Student: The target is a SWIM-type domain-containing protein with this sequence: MDVTGFFTRLQEEGELTPFLRDEIIRIFGDRGRKALKALDERRVKKYRDFFVVVGTSDEYIVEDEFCSCPVYLYRGGGCWHVLAVKIAALTGDFEEYDLWYQDSWNAGSPADKQYLS

The starting binder is this nanobody: QVQLQESGGGLVQAGGSLRLSCTTSGFTDSTYSMSWFRQAPGEEREFVGAIRVYNGRTDYADSVKGRFTISRDNAKNTFYLQMNSLKTEDTAVYYCAKLVHDSSGGGNRIRTYWGQGTQVTVSS

Predicted structure:
């Protein structure tokens, strides 16, 4: 199926079926594989202001079609972080924090900020 | 280094207006947003509002919507918080904050830089 049909179907189903996972890899290739890995590893985080996608040694802000990663900033699109967030927004495959991102460093906050070391 | 300096705080009567300024230095292309936070005595710091650099979008806490406006002076690296219809509940130290993602730096991290704060006191 094409990109528009895929997202329509995903919205209708509300979850990643084995068929839809195969379609992600078929439609998006390597970006699809990276997005699926990130979703499976619970690396998509939702804050009150935006999503954050956690990489191996870094993290990126994702909001609408914007991403703070080098691929987006240099090329204007085509990164797997936006794809992962689009899928997560339709399936609920994210960890949600009822915090503004800037507040996630406060004591006692449920923060996933262990990128030191 | 990134430095932020707030100014414009003071004493004002309820119903009055005040404009805070935040001047920043050390800007990079990786600035994502500029924001205002506040902290009253004995309370946790709370979000007031923010502006996204990449598209100019603003967001506000429900408690200040319609009364506060964030704006930017593109030429002066200065951000403003216009506070109208002030209430005694708005009494706090107001902090300017800069959210940075530096894709050229080591670690590609999201960082927040804070100013020292400016006191706003709203009397009845």

Where do they meet?

Tutor: The site includes a target strand carrying Glu59, Tyr60 and Ile61, loops with aromatic Phe50, Phe66 and Trp100 and acidic Asp49, Glu63 and Asp64, and a helix bearing Tyr101, Gln102 and Trp105. The nanobody uses all three CDR loops and some framework. Numbering is sequential along each chain. All structures and binding effects here are computed predictions, with no experimental measurements behind them. Each variant is compared with the parent sequence, the best design so far.

Student: What does G107R do in CDR3?

Tutor: It is expected to make a weaker binder. Gly107 only grazes target Ser57, and the arginine variant cannot be placed reliably, so the contacts do not explain the loss.

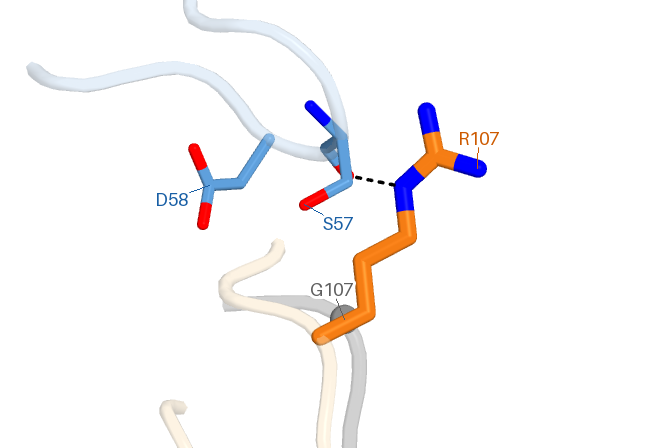
G107R beside target Ser57 and Asp58, with the old side chain gray, the new one orange and target residues blue. Here and below, any dashes link polar atoms that lie close in one sampled model; the text follows the consensus of the predictions, so the two can differ.

Student: And Y54M+G107Y+T112Y?

Tutor: That variant is expected to be a far weaker binder. In the parent sequence, Tyr54 of CDR2 hydrogen-bonds to target Glu63 and rests against Phe66, while Thr112 of CDR3 brushes target Gln102. Methionine lacks both ring and hydroxyl, which may matter, but the new arrangement is uncertain and the edits cannot be separated.

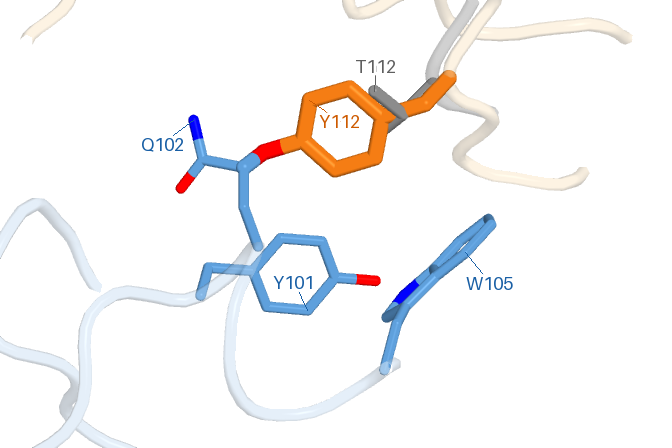
T112Y with target Tyr101, Gln102 and Trp105.

Student: How about Y32M+S35Q+L99S?

Tutor: A much weaker binder is expected, with no dependable structure. In CDR1, Tyr32 lies against target Phe50, Ile61 and Phe66, and Ser35 just reaches target Gln102. Leu99 of CDR3 meets target Phe50, Tyr101 and Gln102. Losing the ring and the leucine together plausibly uncovers this hydrophobic surface.

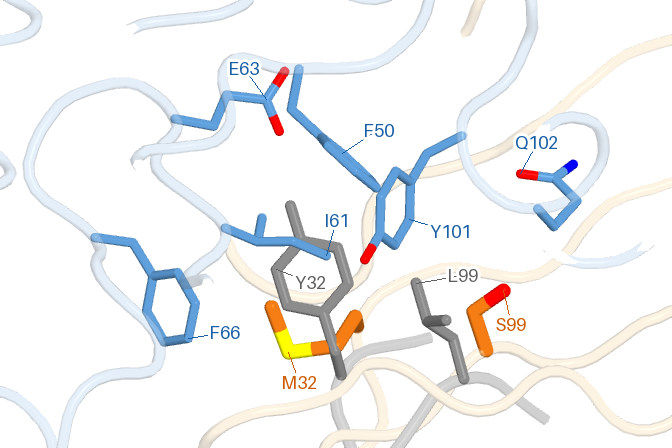
Y32M+L99S among target Phe50, Ile61, Phe66, Tyr101 and Gln102.

Student: What happens with S35G+S103T+I110V?

Tutor: This too is expected to be a far weaker binder. In CDR3, Ser103 has no lasting contact, but Ile110 nestles among target Val52, Glu59, Ile61 and Tyr101. The shorter valine might fill that space less well, and glycine might loosen CDR1, though the complex is too uncertain to tell.

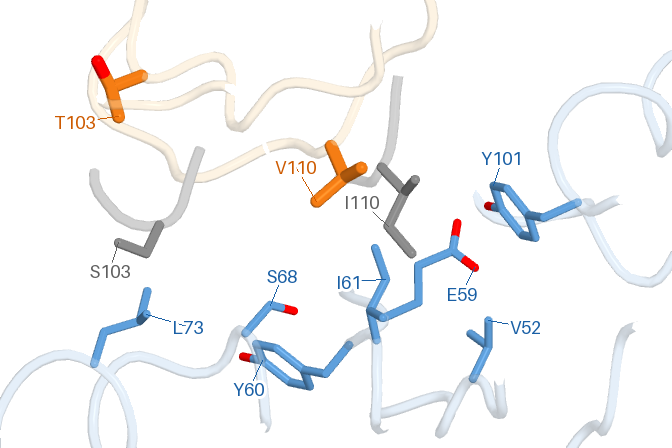
I110V+S103T overlaid on the parent sequence's pose, with target Val52, Glu59, Ile61, Leu73 and Tyr101.

Student: What about S35F+G107S+R109L?

Tutor: The expectation is a much weaker binder. All the replaced residues touch the target lightly, with Arg109 of CDR3 skimming target Ser57. No trustworthy placement emerges, so the cause is unclear, although phenylalanine may be too bulky for binder position 35.

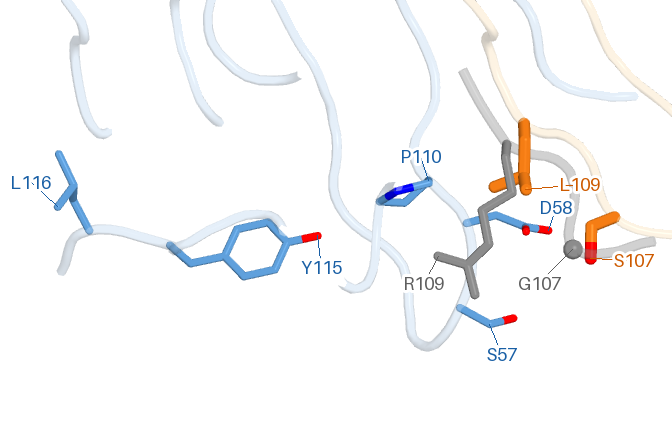
R109L+G107S with target Ser57, Asp58, Pro110, Tyr115 and Leu116.

Student: And R52N+R109L+I110R?

Tutor: It is expected to be a far weaker binder. Arg52 of CDR2 forms a salt bridge with target Glu63 and a hydrogen bond to the backbone of target Asp49. Asparagine gives up that charge, while I110R brings a charge to a largely hydrophobic spot. Either could hurt, but the new contacts are unresolved.

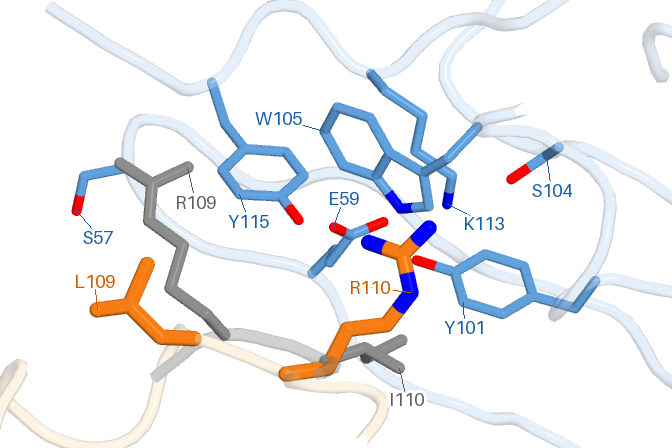
I110R+R109L overlaid on the parent sequence's pose, with target Ser57, Glu59, Tyr101 and Trp105.

Student: What does Y32F do?

Tutor: It is expected to give a stronger binder, and becomes the parent sequence. Phe32 loses tyrosine's hydrogen bond to target Glu63 but still touches that residue, along with Phe50, Ile61 and Phe66. Binder Arg52 now also leans on target Glu63, and binder Leu99 reaches target Ile61. The ring seems to be what this mostly hydrophobic patch needs, and Glu63 has other polar partners in CDR2.

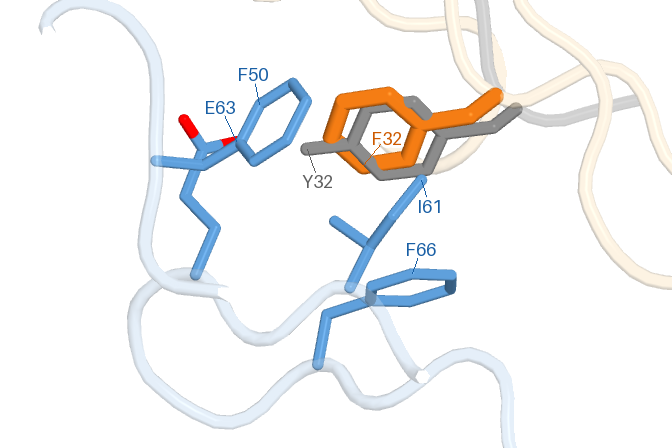
Y32F with target Phe50, Ile61, Glu63 and Phe66.

Student: How does S33A+Y54V+R111F compare?

Tutor: A far weaker binder is expected, and its position on the target is unsettled. Ser33 of CDR1 hardly meets target Gln102. However, valine cannot reproduce Tyr54's hydrogen bond, and replacing Arg111 in CDR3 removes a salt bridge to target Asp112. Both losses may contribute.

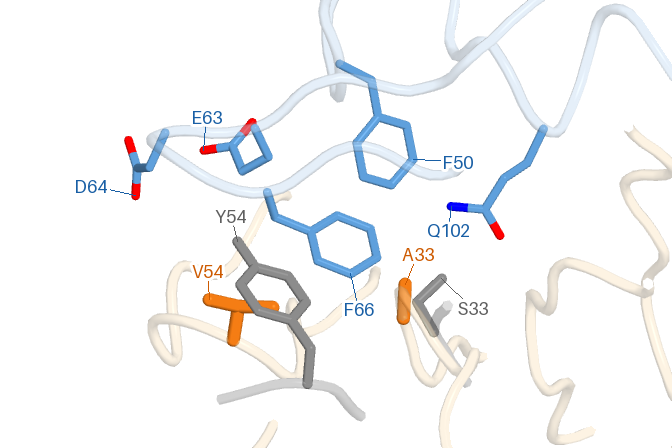
Y54V+S33A with target Phe50, Glu63, Phe66 and Gln102.

Student: And R57Y+I110F+T112W?

Tutor: That is expected to be a much weaker binder. Arg57 of CDR2 forms salt bridges with target Glu63 and Asp64, which tyrosine cannot do. The larger rings may also crowd the places where Ile110 meets the target strand and Thr112 meets target Gln102. Without a reliable structure, these remain guesses.

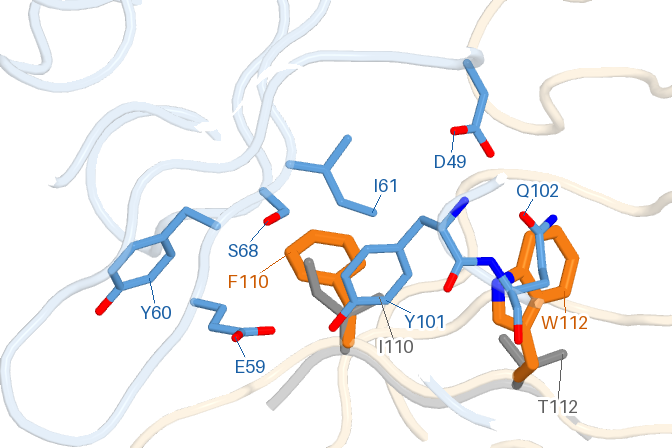
I110F+T112W overlaid on the parent sequence's pose, with target Glu59, Tyr60, Ile61, Tyr101 and Gln102.

Student: What about Y54F alone?

Tutor: It is expected to be a far weaker binder, with no convincing fit to the target. Phenylalanine keeps the ring that lies against target Phe66 and removes only the hydroxyl, so the hydrogen bond to target Glu63 appears important. The same substitution is favored at binder position 32: two tyrosines bonding to one glutamate need not be equally dependent on that bond.

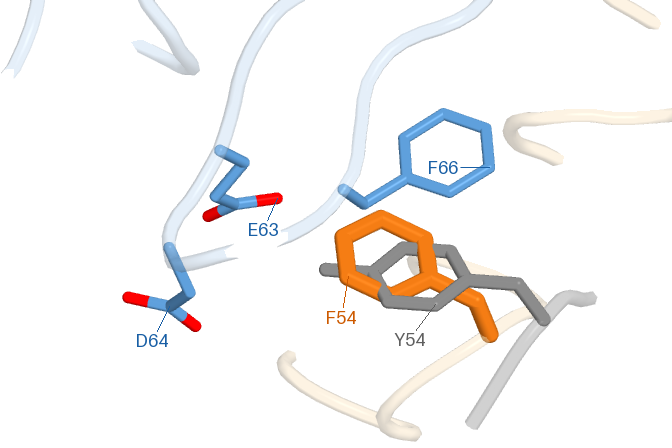
Y54F beside target Glu63, Asp64 and Phe66.

Student: What does R57E do?

Tutor: A much weaker binder is the expected result. A negative side chain replaces the positive partner of target Glu63 and Asp64. The new geometry is uncertain, but lost salt bridges and repulsion between acids are the likely explanation.

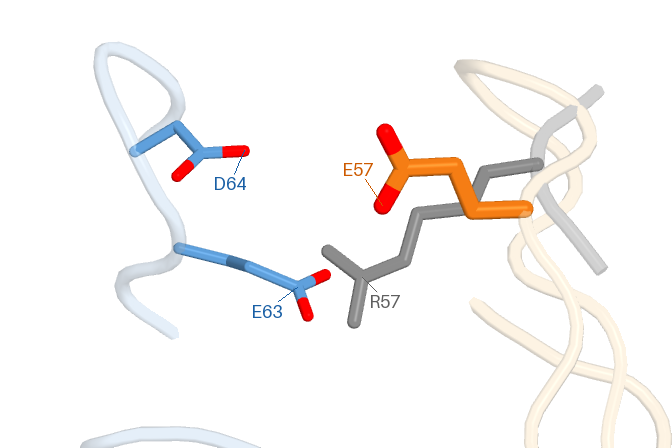
R57E beside target Glu63 and Asp64.

Student: And Y54L?

Tutor: This variant is also expected to be a far weaker binder, and it has no well-defined placement. Leucine could offer hydrophobic surface to target Phe66 but cannot hydrogen-bond to Glu63. Together with Y54F, it suggests that hydrophobicity alone is insufficient here.

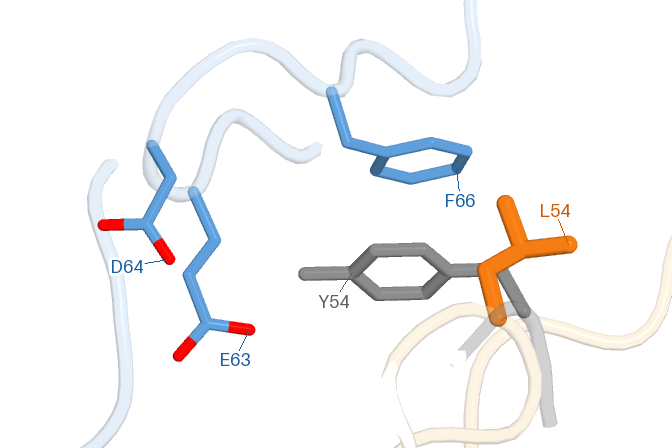
Y54L beside target Glu63, Asp64 and Phe66.

Student: How does S30D+R52K+T112N fare?

Tutor: It is expected to be a stronger binder, and all three edits join Y32F in the parent sequence. Where Thr112 only rests against target Gln102, Asn112 adds a hydrogen bond to it and reaches target Trp105. Lys52 preserves the salt bridge to target Glu63 and the bond to the Asp49 backbone. Asp30 in CDR1, like the serine, makes no persistent contact.

The binder also shifts. Its Asn55 bonds to target Glu63 and its Asp59 meets target Trp100, while its Phe32, His101 and Ile110 lose target Phe50, Ser68 and Tyr101, respectively. Asn112's amide is a plausible contributor, but no edit can take the credit alone.

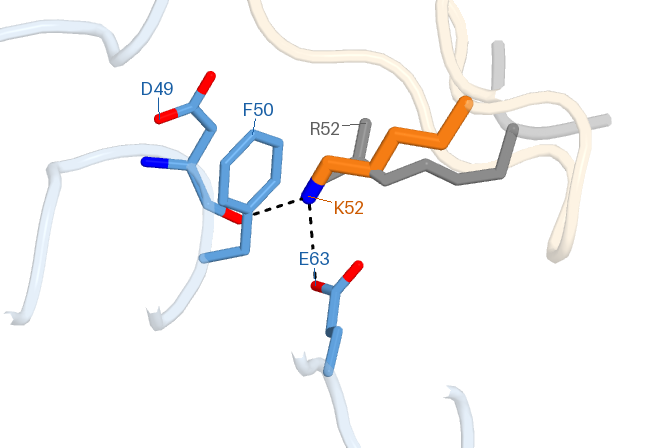
R52K with target Asp49, Phe50 and Glu63.

Student: What about Y54W+N55K+R57K, all in CDR2?

Tutor: A far weaker binder is expected. Lys57 keeps the salt bridges, and Trp54 lies against target Glu63, Asp64 and Phe66. However, the hydrogen bonds from Tyr54 and Asn55 to target Glu63 disappear, and Lys55 merely grazes target Asp64. Contacts rearrange farther away too, with binder Leu99 losing target Tyr101. The result fits a need for Tyr54's hydroxyl without isolating it.

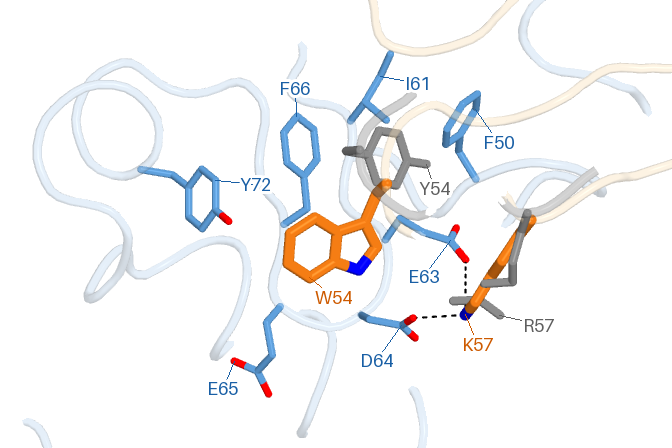
Y54W+R57K with target residues including Glu63, Asp64 and Phe66.

Student: And K52R+G107R+R111Y?

Tutor: This one is expected to be a stronger binder and becomes the parent sequence. Restored Arg52 keeps lysine's links to target Glu63 and the Asp49 backbone. Arg107 brushes target Ser57 and Asp58 where glycine has no stable contact, and binder position 111 makes none before or after. The binder shifts, bringing its Phe32 and Leu99 against target Phe50 and its His101 against target Ser68, while its Asn55 loses the bond to target Glu63.

The gain may come from that repacking, since the edited residues' own contacts explain little. G107R alone is unfavorable in the starting design, so either its effect depends on context or the other edits outweigh it.

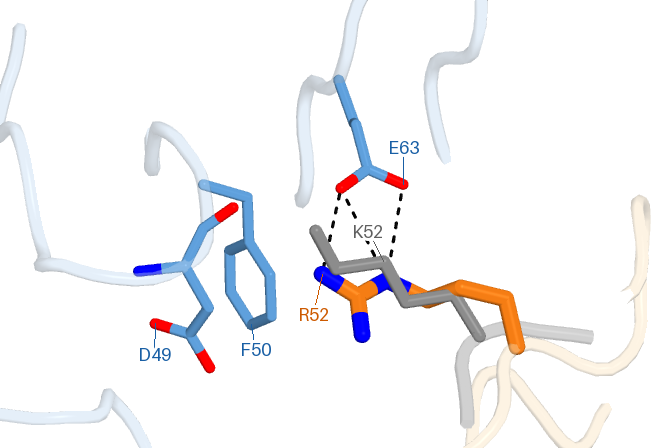
K52R with target Asp49, Phe50 and Glu63.

Student: What does N112I do?

Tutor: It is expected to make a much weaker binder. Ile112 still touches target Trp105 but loses both the hydrogen bond and the packing with Gln102. Binder Asn108 also loses its hydrogen bonds to target Tyr60 and the Glu59 backbone. New contacts elsewhere, such as binder Ser33 bonding to target Gln102, apparently do not compensate. Asn112 may help hold CDR3 in place.

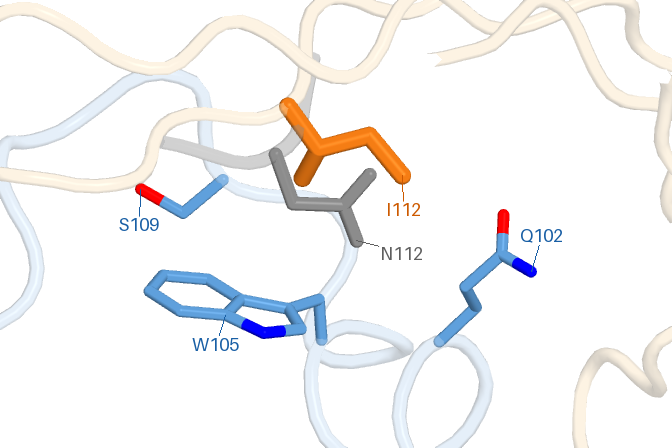
N112I with target Gln102, Trp105 and Ser109.

Student: Which design is best overall?

Tutor: The one carrying S30D+Y32F+G107R+R111Y+N112 in place of Thr112, that is, the T112N edit, with Arg52 as at the start. It is expected to be a far stronger binder than the starting design, and its modelled interface is moderately confident. Its sequence is: QVQLQESGGGLVQAGGSLRLSCTTSGFTDDTFSMSWFRQAPGEEREFVGAIRVYNGRTDYADSVKGRFTISRDNAKNTFYLQMNSLKTEDTAVYYCAKLVHDSSGGRNRIYNYWGQGTQVTVSS

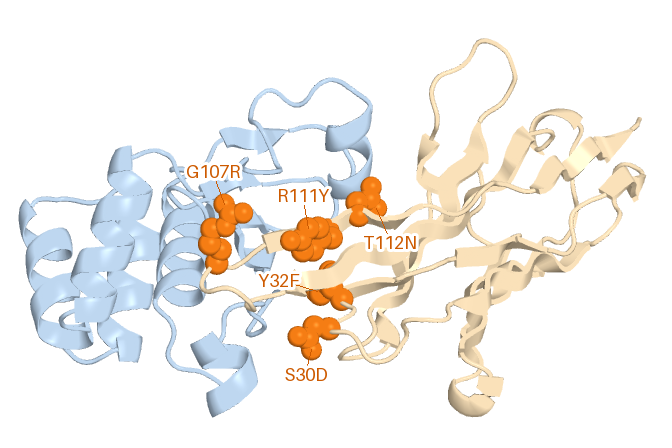
The whole final complex, with the target pale blue, the binder pale orange and side chains that differ from the start as orange spheres.

Student: So what does this target want from a binder?

Tutor: The predictions favor hydrophobic cover for target Phe50, Ile61, Phe66 and Tyr101, supplied by binder Phe32, Leu99 and Ile110. At the acidic loop around target Glu63, they favor positive side chains at binder positions 52 and 57, and tyrosine with its hydroxyl at 54. In CDR3, the favored design has Asn112 bonding to target Gln102 and Asn108 pairing with the backbone of target Glu59. Framework Phe37 and Phe47 cover target Gln102 and Trp100, although no edit tests those two or Asn108.

The predictions most clearly disfavor removing Tyr54's hydroxyl, placing an acid at 57, or swapping Asn112 for isoleucine. Replacing Leu99 or Ile110 also looks risky, though that evidence comes only from combined edits.